The target is ribonuclease H from Methylophaga aminisulfidivorans.

Target sequence: MKLRTHRHMTKEIIIHTDGACSGNGTDNAQGGWAAILTNDTKQLCISGGVPDTTNQRMELQAAIEGLKAVKNIDTPITLFTDSMYLINGCSKWLEKWKANDWKLSKGKPVKNVDLWQELDTIQSKLTVTYVWVKGHNGDPMNERADRLATKAIGQPNKRQVHTK

Starting binder: MKIIIRFDNPEEMIKYMKEFAKAFGLKDLNITESNLKKRAREIRKMAKERGLKAVLPYKLGGEYYFIISRPKKR

This is the structural model for those sequences.
């Protein structure tokens, strides 16, 4: 009568990310990022604050930190974001930037190139599906990531782990 | 790498299709509902030339999807 475990199912990790920035576009704008990683048995919530930053940088940071937290490189990852900036980079800009030595058409460096290079390095080792969702769409996990990122504003610039 | 973009309506999806095509040199592509399948084929072919697989357009559950992947080379 023992319940048999079915054939080993492929583990999948779902990541919900968001970034927030208070005073975006001004000097000393304060940011926060968050990532929530979920598999079939566990959930990991991480966040951090970042001084002197932008909304776009926090969107990238959240994705980077979420992906960095994945330990098994063979695990399929689905990452949800409301950042079209992240989506455009991953879908069309990264290939073009890499082919052009990370320079824009006039030779200027790509904006936020430090984070884009880090993201590209990490994602190249992983199997990632990026899913864009409209912000504030009523999805509880997207909203939870938003709240964690917002609460991270003003917190130390280091990864913080939250327990339930 | 795989990217899934969900749209609430076909107008948003068409706007993204135009922006995607423009990034790869197909500027000012006229995309309408009447020529959508033909334009989708052109965009898929252009993406393939750059190592991308694009799946578009399709509708599921009242939403519209544009899917892009870059298969690993092996």
């Amino acid at each position: 009568m023992k319940l048999r475990t079915h054939r080993h199912m492929t583990k999948e990790i779902i990541i919900h990310t968001d970034g927030a920035c208070s005073g975006n576009g001004t000097d000393n704008a304060q940011g926060g990022w968050a990532a929530i990683l979920t598999n079939d048995t566990k959930q990991l919530c991480i966040s951090g604050g970042v001084p002197d930053t932008t909304n776009q940088r926090m969107e990238l940071q959240a994705a980077i930190e979420g992906l960095k937290a994945v330990k098994n490189i063979d695990t399929p990852i689905t990452l949800f974001t409301d950042s079209m900036y992240l989506i455009n980079g991953c879908s069309k800009w990264l290939e073009k930037w890499k082919a052009n030595d990370w320079k824009l058409s006039k030779g200027k460096p790509v904006k936020n190139v430090d984070l884009w290079q880090e993201l590209d390095t990490i994602q190249s080792k992983l199997t990632v599906t990026y899913v864009w969702v409209k912000g504030h769409n009523g999805d509880p996990m997207n909203e939870r990531a938003d709240r964690l990122a917002t609460k991270a504003i003003g917190q130390p610039n280091k990864r913080q782990v939250h327990t339930k | 790498m795989k990217i899934i973009i969900r749209f609430d309506n076909p107008e948003e999806m068409i706007k993204y299709m135009k922006e995607f095509a423009k990034a790869f040199g197909l500027k000012d592509l006229n995309i309408t509902e009447s020529n959508l399948k033909k334009r989708a084929r052109e965009i898929r072919k252009m993406a393939k030339e750059r190592g991308l697989k694009a799946v578009l357009p399709y509708k599921l559950g009242g939403e519209y999807y544009f899917i892009i992947s870059r298969p690993k080379k092996r």

All structures and binding effects here are model predictions, and experiments might show otherwise.

## Mutant 1: K2M and E19F

K2M altered the binder's first strand and E19F its first helix. The starting design had no reliable placement on the target, so neither old residue had identifiable contacts. Scored against that design, the mutant was predicted to bind worse. Its placement was also uncertain, leaving no contacts to explain why.

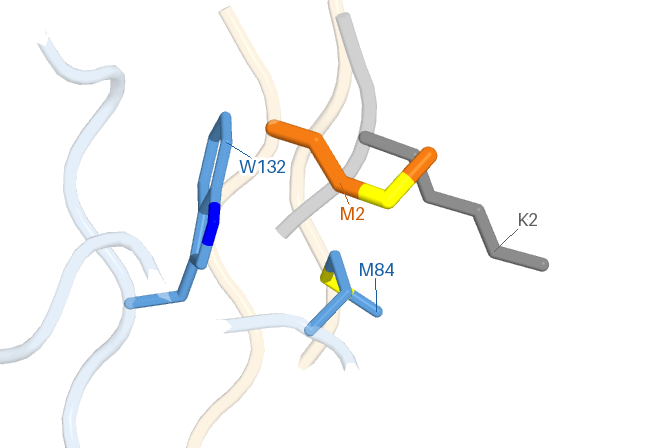
K2M near target Met84 and Trp132, with the old binder laid onto the new pose; close-ups show old side chains in gray, new ones in orange and target residues in blue. Dashes in these pictures mark polar contacts in a single prediction; the text goes by what most predictions agree on, which may be fewer bonds.

## Mutant 2: E19R

E19R reversed the charge of binder Glu19, which had no assignable partner. It appeared detrimental to predicted binding. The binder remained poorly placed, so the cause was unclear.

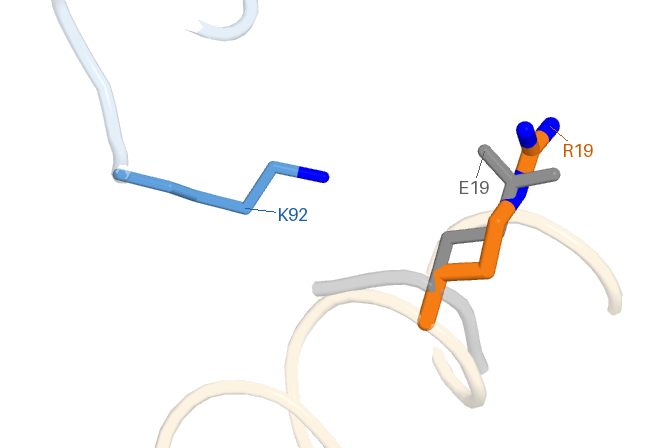
E19R with target Lys92.

## Mutant 3: I4N

I4N put a polar amide in the first strand in place of Ile4, whose contacts were unknown. The computed verdict was unfavorable. No trustworthy complex emerged, though asparagine generally suits strands less well than isoleucine.

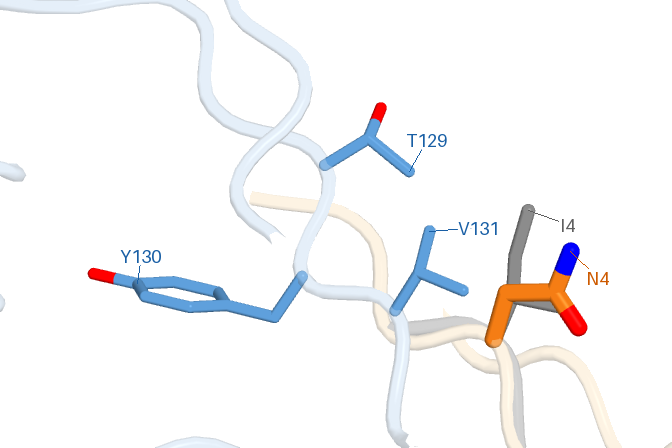
I4N with target Thr129, Tyr130 and Val131.

## Mutant 4: K2Y and I3V

These substitutions replaced neighboring first-strand residues, again without established partners. In modelled binding, the mutant was impaired. Its position stayed unresolved, and neither change could be singled out. The starting design remained the running best.

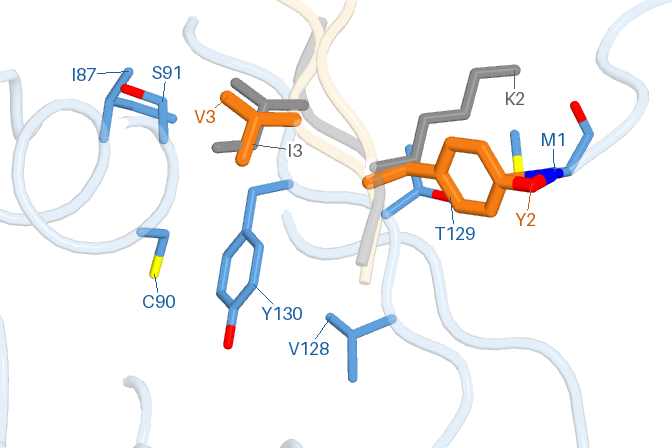
K2Y and I3V with target residues including Ile87, Ser91, Val128 and Tyr130.

## Mutant 5: R70F

R70F exchanged a flexible, charged third-strand residue with no defined contacts for an aromatic one. Predicted binding improved greatly, and this became the running best. The binder now adopted a credible pose, with Phe70 against Ser91 on a target helix. A flat, nonpolar ring probably suited the surface around this small residue better than a charge did.

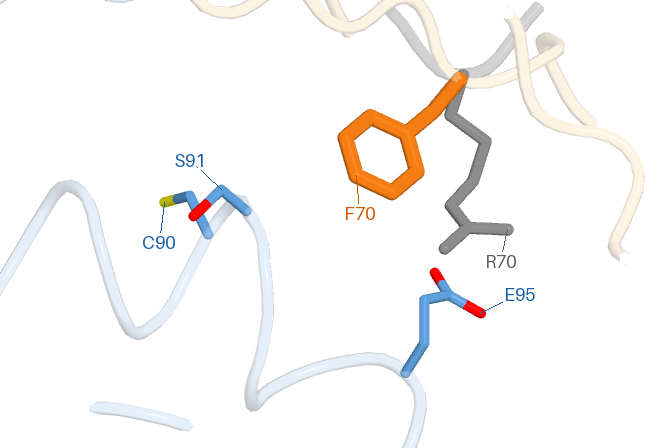
R70F with target Cys90, Ser91 and Glu95.

## Mutant 6: Y16S and F20W

In the binder's first helix, Tyr16 had hydrogen-bonded to target Ser91 and Phe20 had rested against target Lys92. The computed call on Y16S with F20W was much weaker binding. The pose became unreliable. Serine may have been too short to reach Ser91, or tryptophan too bulky beside Lys92.

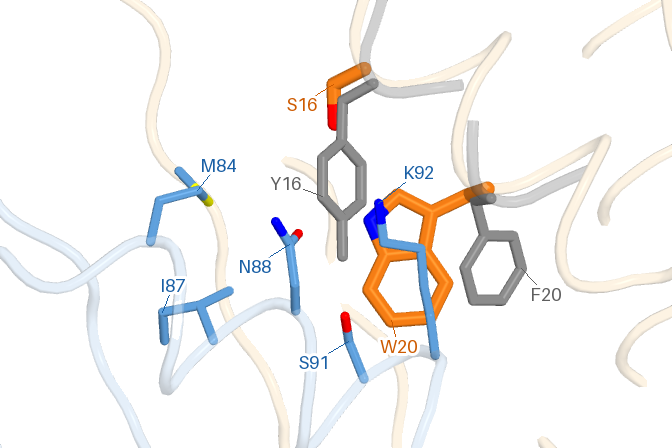
Y16S and F20W laid onto the earlier design's pose, with target residues including Ser91 and Lys92.

## Mutant 7: F20L and K72E

Binder Phe20 had touched target Lys92, while the binder's loop residue Lys72 had hydrogen-bonded to target Thr127. Compared with the running best, F20L with K72E was predicted to bind worse. Leu20 kept its partner, but Glu72 had none. Binder Phe24 lost Lys92, and Tyr16 gained contact with target Met84. Either the missing hydrogen bond or looser helix packing could have been responsible.

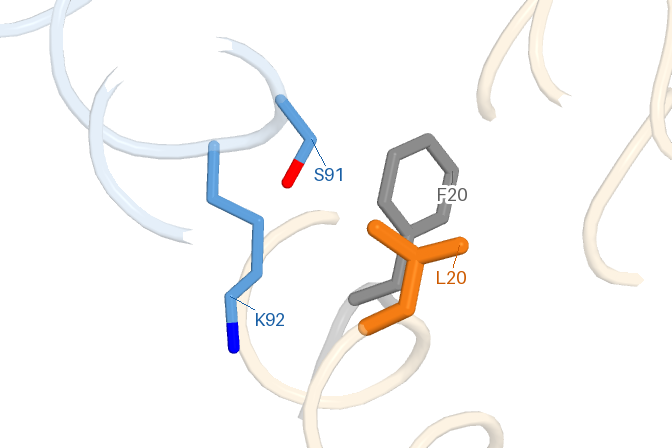
F20L with target Ser91 and Lys92.

## Mutant 8: D8E

D8E lengthened a binder loop residue that formed a salt bridge with target Lys134. It appeared inconsequential for predicted binding and was not kept. Glu8 made the same bridge, suggesting that either acid could reach the flexible lysine.

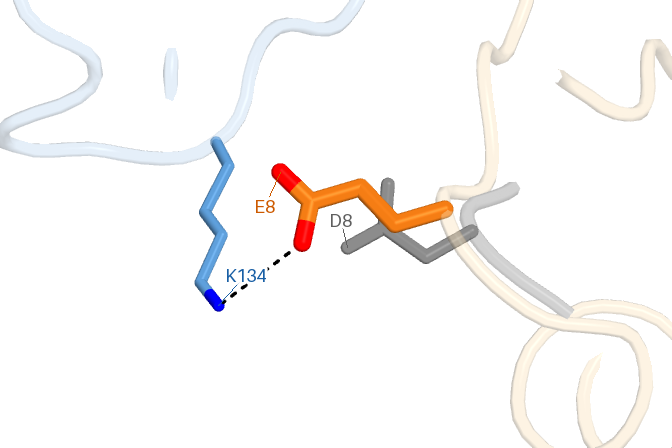
D8E with target Lys134.

## Mutant 9: Y65W

Y65W enlarged a third-strand residue that had no persistent target contact. The modelled verdict was neutral, and Tyr65 stayed. Trp65 found no partner either. Binder Phe20 and Phe24 lost their contacts with target Lys92, apparently at little cost.

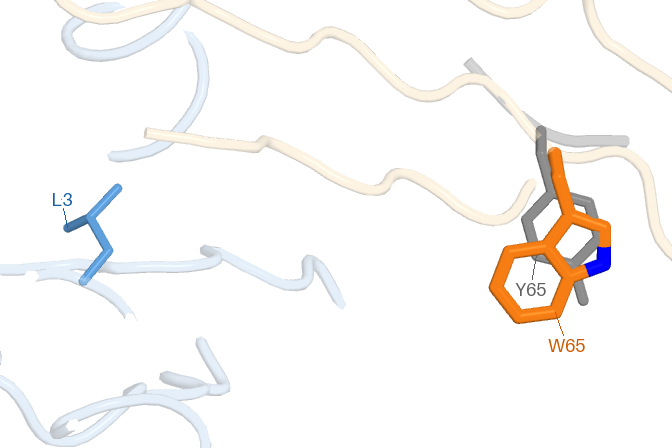
Y65W with target Leu3.

## Mutant 10: F24I and F70M

These substitutions removed the binder rings lying against target Lys92 and Ser91, respectively. The mutant's computed binding was severely impaired. It no longer had a dependable pose. Aliphatic side chains may have covered the target helix less well, though the two effects could not be separated.

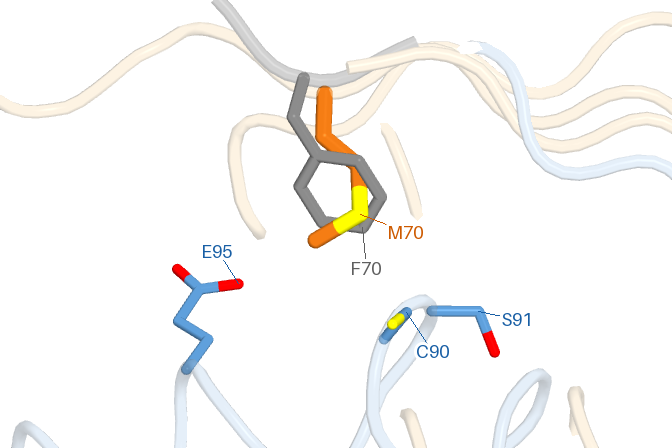
F70M with target Cys90, Ser91 and Glu95.

## Mutant 11: I3V and I5L

In the first strand, binder Ile3 had contacted target Ile87, Cys90, Ser91 and Tyr130, and binder Ile5 had touched Ile87 and Trp132. With I3V and I5L, predicted binding improved, and both were carried forward.

Val3 kept the same partners, while Leu5 added target Met84. Binder Arg6 gained backbone hydrogen bonding with target Trp132 and contact with Val133, and binder Phe7 settled against Trp132. The reshaped hydrophobic pair probably let the strand lie closer along the target's own.

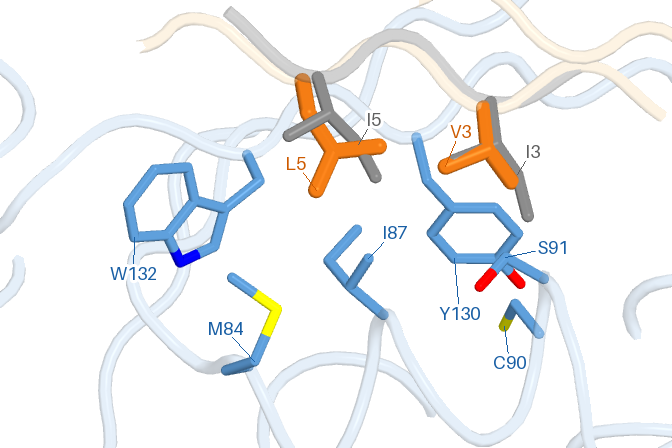
I3V and I5L with target Met84, Ile87, Cys90, Ser91, Tyr130 and Trp132.

## Mutant 12: K2I and I31V

Binder Lys2 had paired through its backbone with target Val128 and Tyr130 and leaned on Thr129; Ile31, in a binder loop, had no lasting contact. The computed call was essentially unchanged binding, and neither substitution was kept. Ile2 preserved these interactions and Val31 added none, consistent with strand pairing that relied on the backbone rather than the lysine's charge.

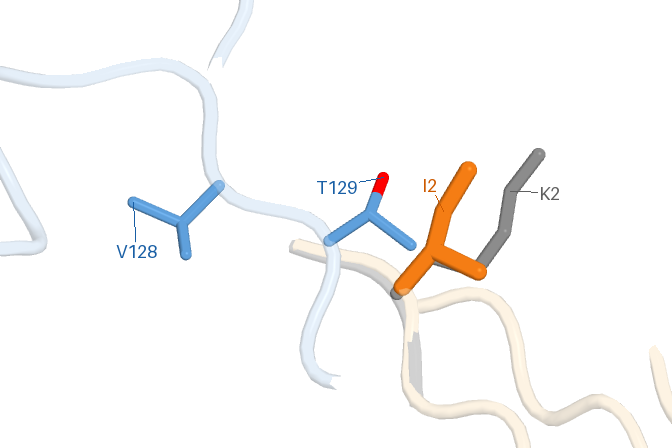
K2I with target Val128 and Thr129.

## Mutant 13: F24Y and E49K

Binder Phe24 had only grazed target Ser91, and Glu49, in the binder's second helix, had no stable partner. Scored against the running best, F24Y with E49K was predicted to bind far better and took its place.

Tyr24 hydrogen-bonded to the backbone of target Ser91 and to Glu95, and lay against Lys92. Lys49 did not engage the target, and binder Val3 lost target Cys90. The added hydroxyl plausibly anchored the ring among polar groups, although a contribution from E49K could not be excluded.

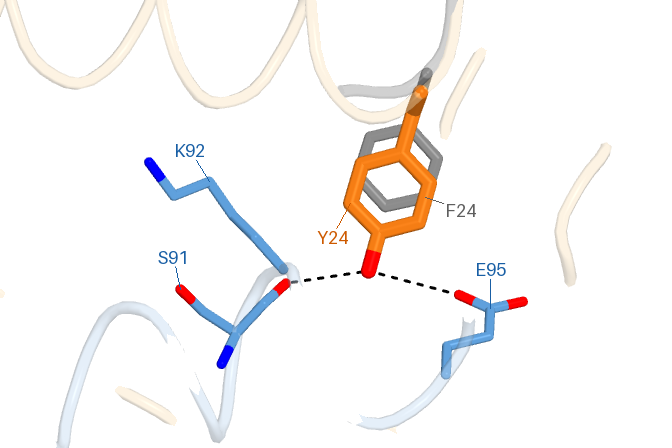
F24Y with target Ser91, Lys92 and Glu95.

## Mutant 14: R50K

R50K kept the positive charge of a second-helix residue with no regular target contact. It appeared detrimental to modelled binding. Lys50 likewise had no partner, and binder Phe20 gained contact with target Lys92, so the contacts did not explain the decline.

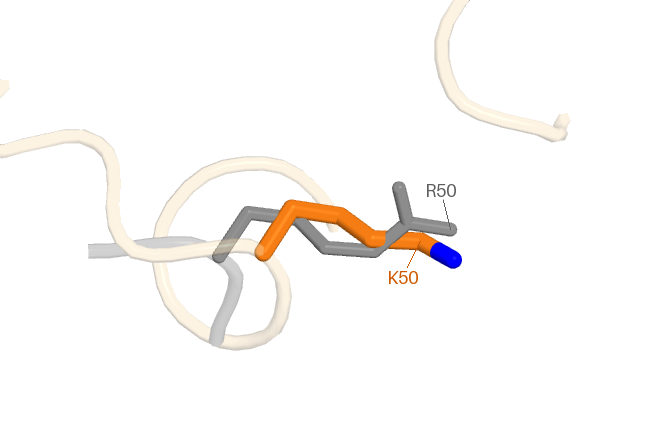
R50K, with no target residue close enough to be drawn.

## Mutant 15: L52A and F70L

Binder Leu52 sat in a loop without sustained target contact, while Phe70 lay against target Ser91. For L52A with F70L, the predicted verdict was unfavorable. Leu70 still touched Ser91, and Ala52 had no partner. Leucine may have fitted less well than a ring, or trimming Leu52 may have loosened the binder's fold.

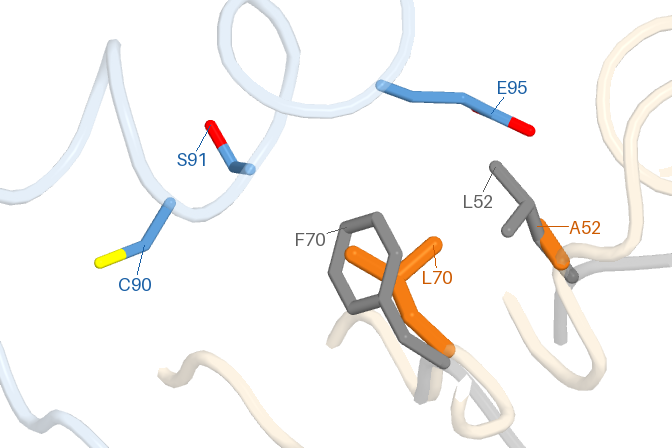
L52A and F70L with target Cys90, Ser91 and Glu95.

## Mutant 16: L5T and E19L

Binder Leu5 had nestled against target Met84, Ile87 and Trp132, and Glu19 had formed a salt bridge with target Lys92. With L5T and E19L, modelled binding was badly impaired. The binder's placement became uncertain. Threonine was probably a poor match for the hydrophobic patch, and leucine could not make the bridge. The latter would fit the earlier results with Phe19 and Arg19, neither of them acidic.

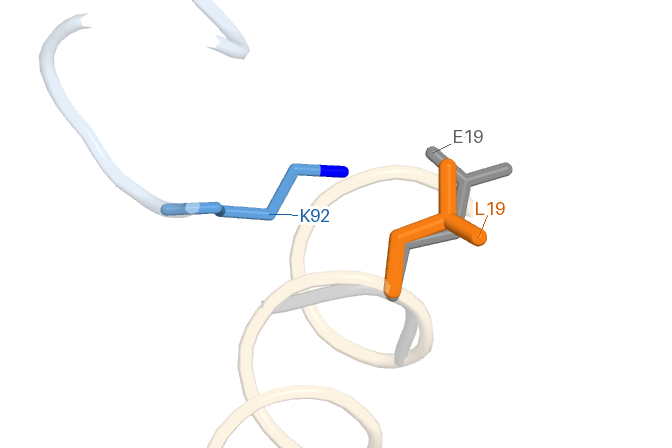
E19L laid onto the earlier design's pose, with target Lys92.

## Mutant 17: F7Y and A23L

Binder Phe7 had touched target Trp132. Ala23, in the first helix, had contacted target Lys92 and hydrogen-bonded through its backbone to Lys96. With F7Y and A23L, predicted binding deteriorated sharply.

Tyr7 and Leu23 kept the packing contacts, but the bond to Lys96 disappeared, as did binder Tyr24's bond to the Ser91 backbone. New contacts from binder Val3 to Cys90, and from Tyr16 and Phe20 to Lys92, did not compensate. Leucine's bulk may have shifted the helix, though F7Y could also have contributed.

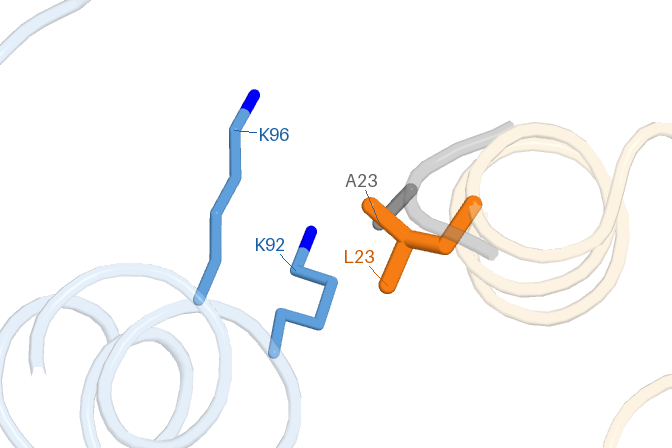
A23L with target Lys92 and Lys96.

## Mutant 18: Y24F and F70R

These substitutions restored starting residues where binder Tyr24 had engaged target Ser91, Lys92 and Glu95, and Phe70 had touched Ser91. The computed call was far weaker binding than the running best. Phe24 had no consistent contact, and binder Glu19 and Ala23 lost Lys92. Arg70 lay against target Glu95 and formed a salt bridge with it, which apparently could not replace the lost ring and hydroxyl.

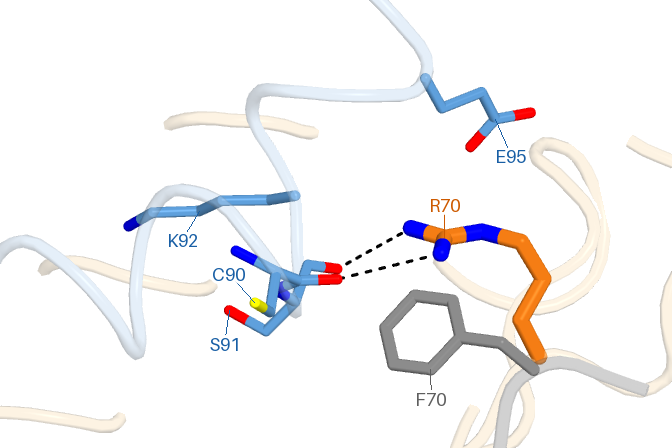
F70R with target Cys90, Ser91, Lys92 and Glu95.

## What the predictions favor

The best design overall was mutant 13, which carried I3V, I5L, F24Y, E49K and R70F and was predicted to bind far better than the start.

Final binder: MKVILRFDNPEEMIKYMKEFAKAYGLKDLNITESNLKKRAREIRKMAKKRGLKAVLPYKLGGEYYFIISFPKKR

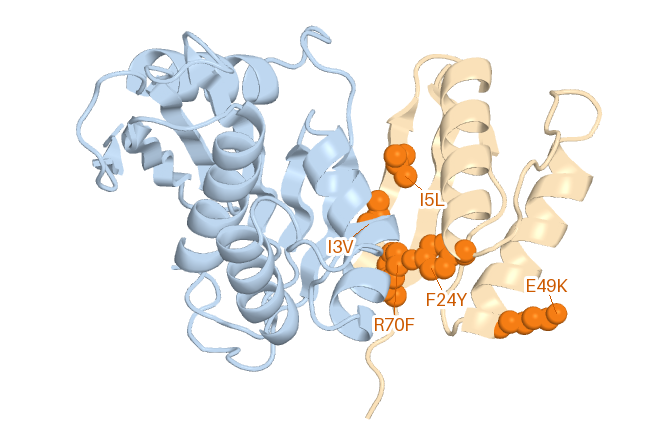
The final complex, with the target in pale blue, the binder in pale orange and side chains differing from the start as orange spheres.

The predictions favored a binder strand whose residues 2, 4 and 6 paired through the backbone with target Val128, Tyr130 and Trp132. Hydrophobic side chains at binder positions 1, 3, 5 and 7 covered the target patch of Met84, Ile87, Cys90, Tyr130 and Trp132, with Val3 and Leu5 preferred together.

Along the target helix, they favored Phe70 against Ser91, Tyr16 and Tyr24 as hydrogen-bonding aromatics, an acid at position 19 facing Lys92, and probably a small residue at 23. Binder Glu12 supplied the final salt bridge to target Lys134.

Changes to avoid included polar residues at 4 or 5, loss of the acid at 19, added bulk at 23, and removal of the rings at 16, 24 or 70. Most of these were tried only alongside another substitution, so their individual costs remained uncertain.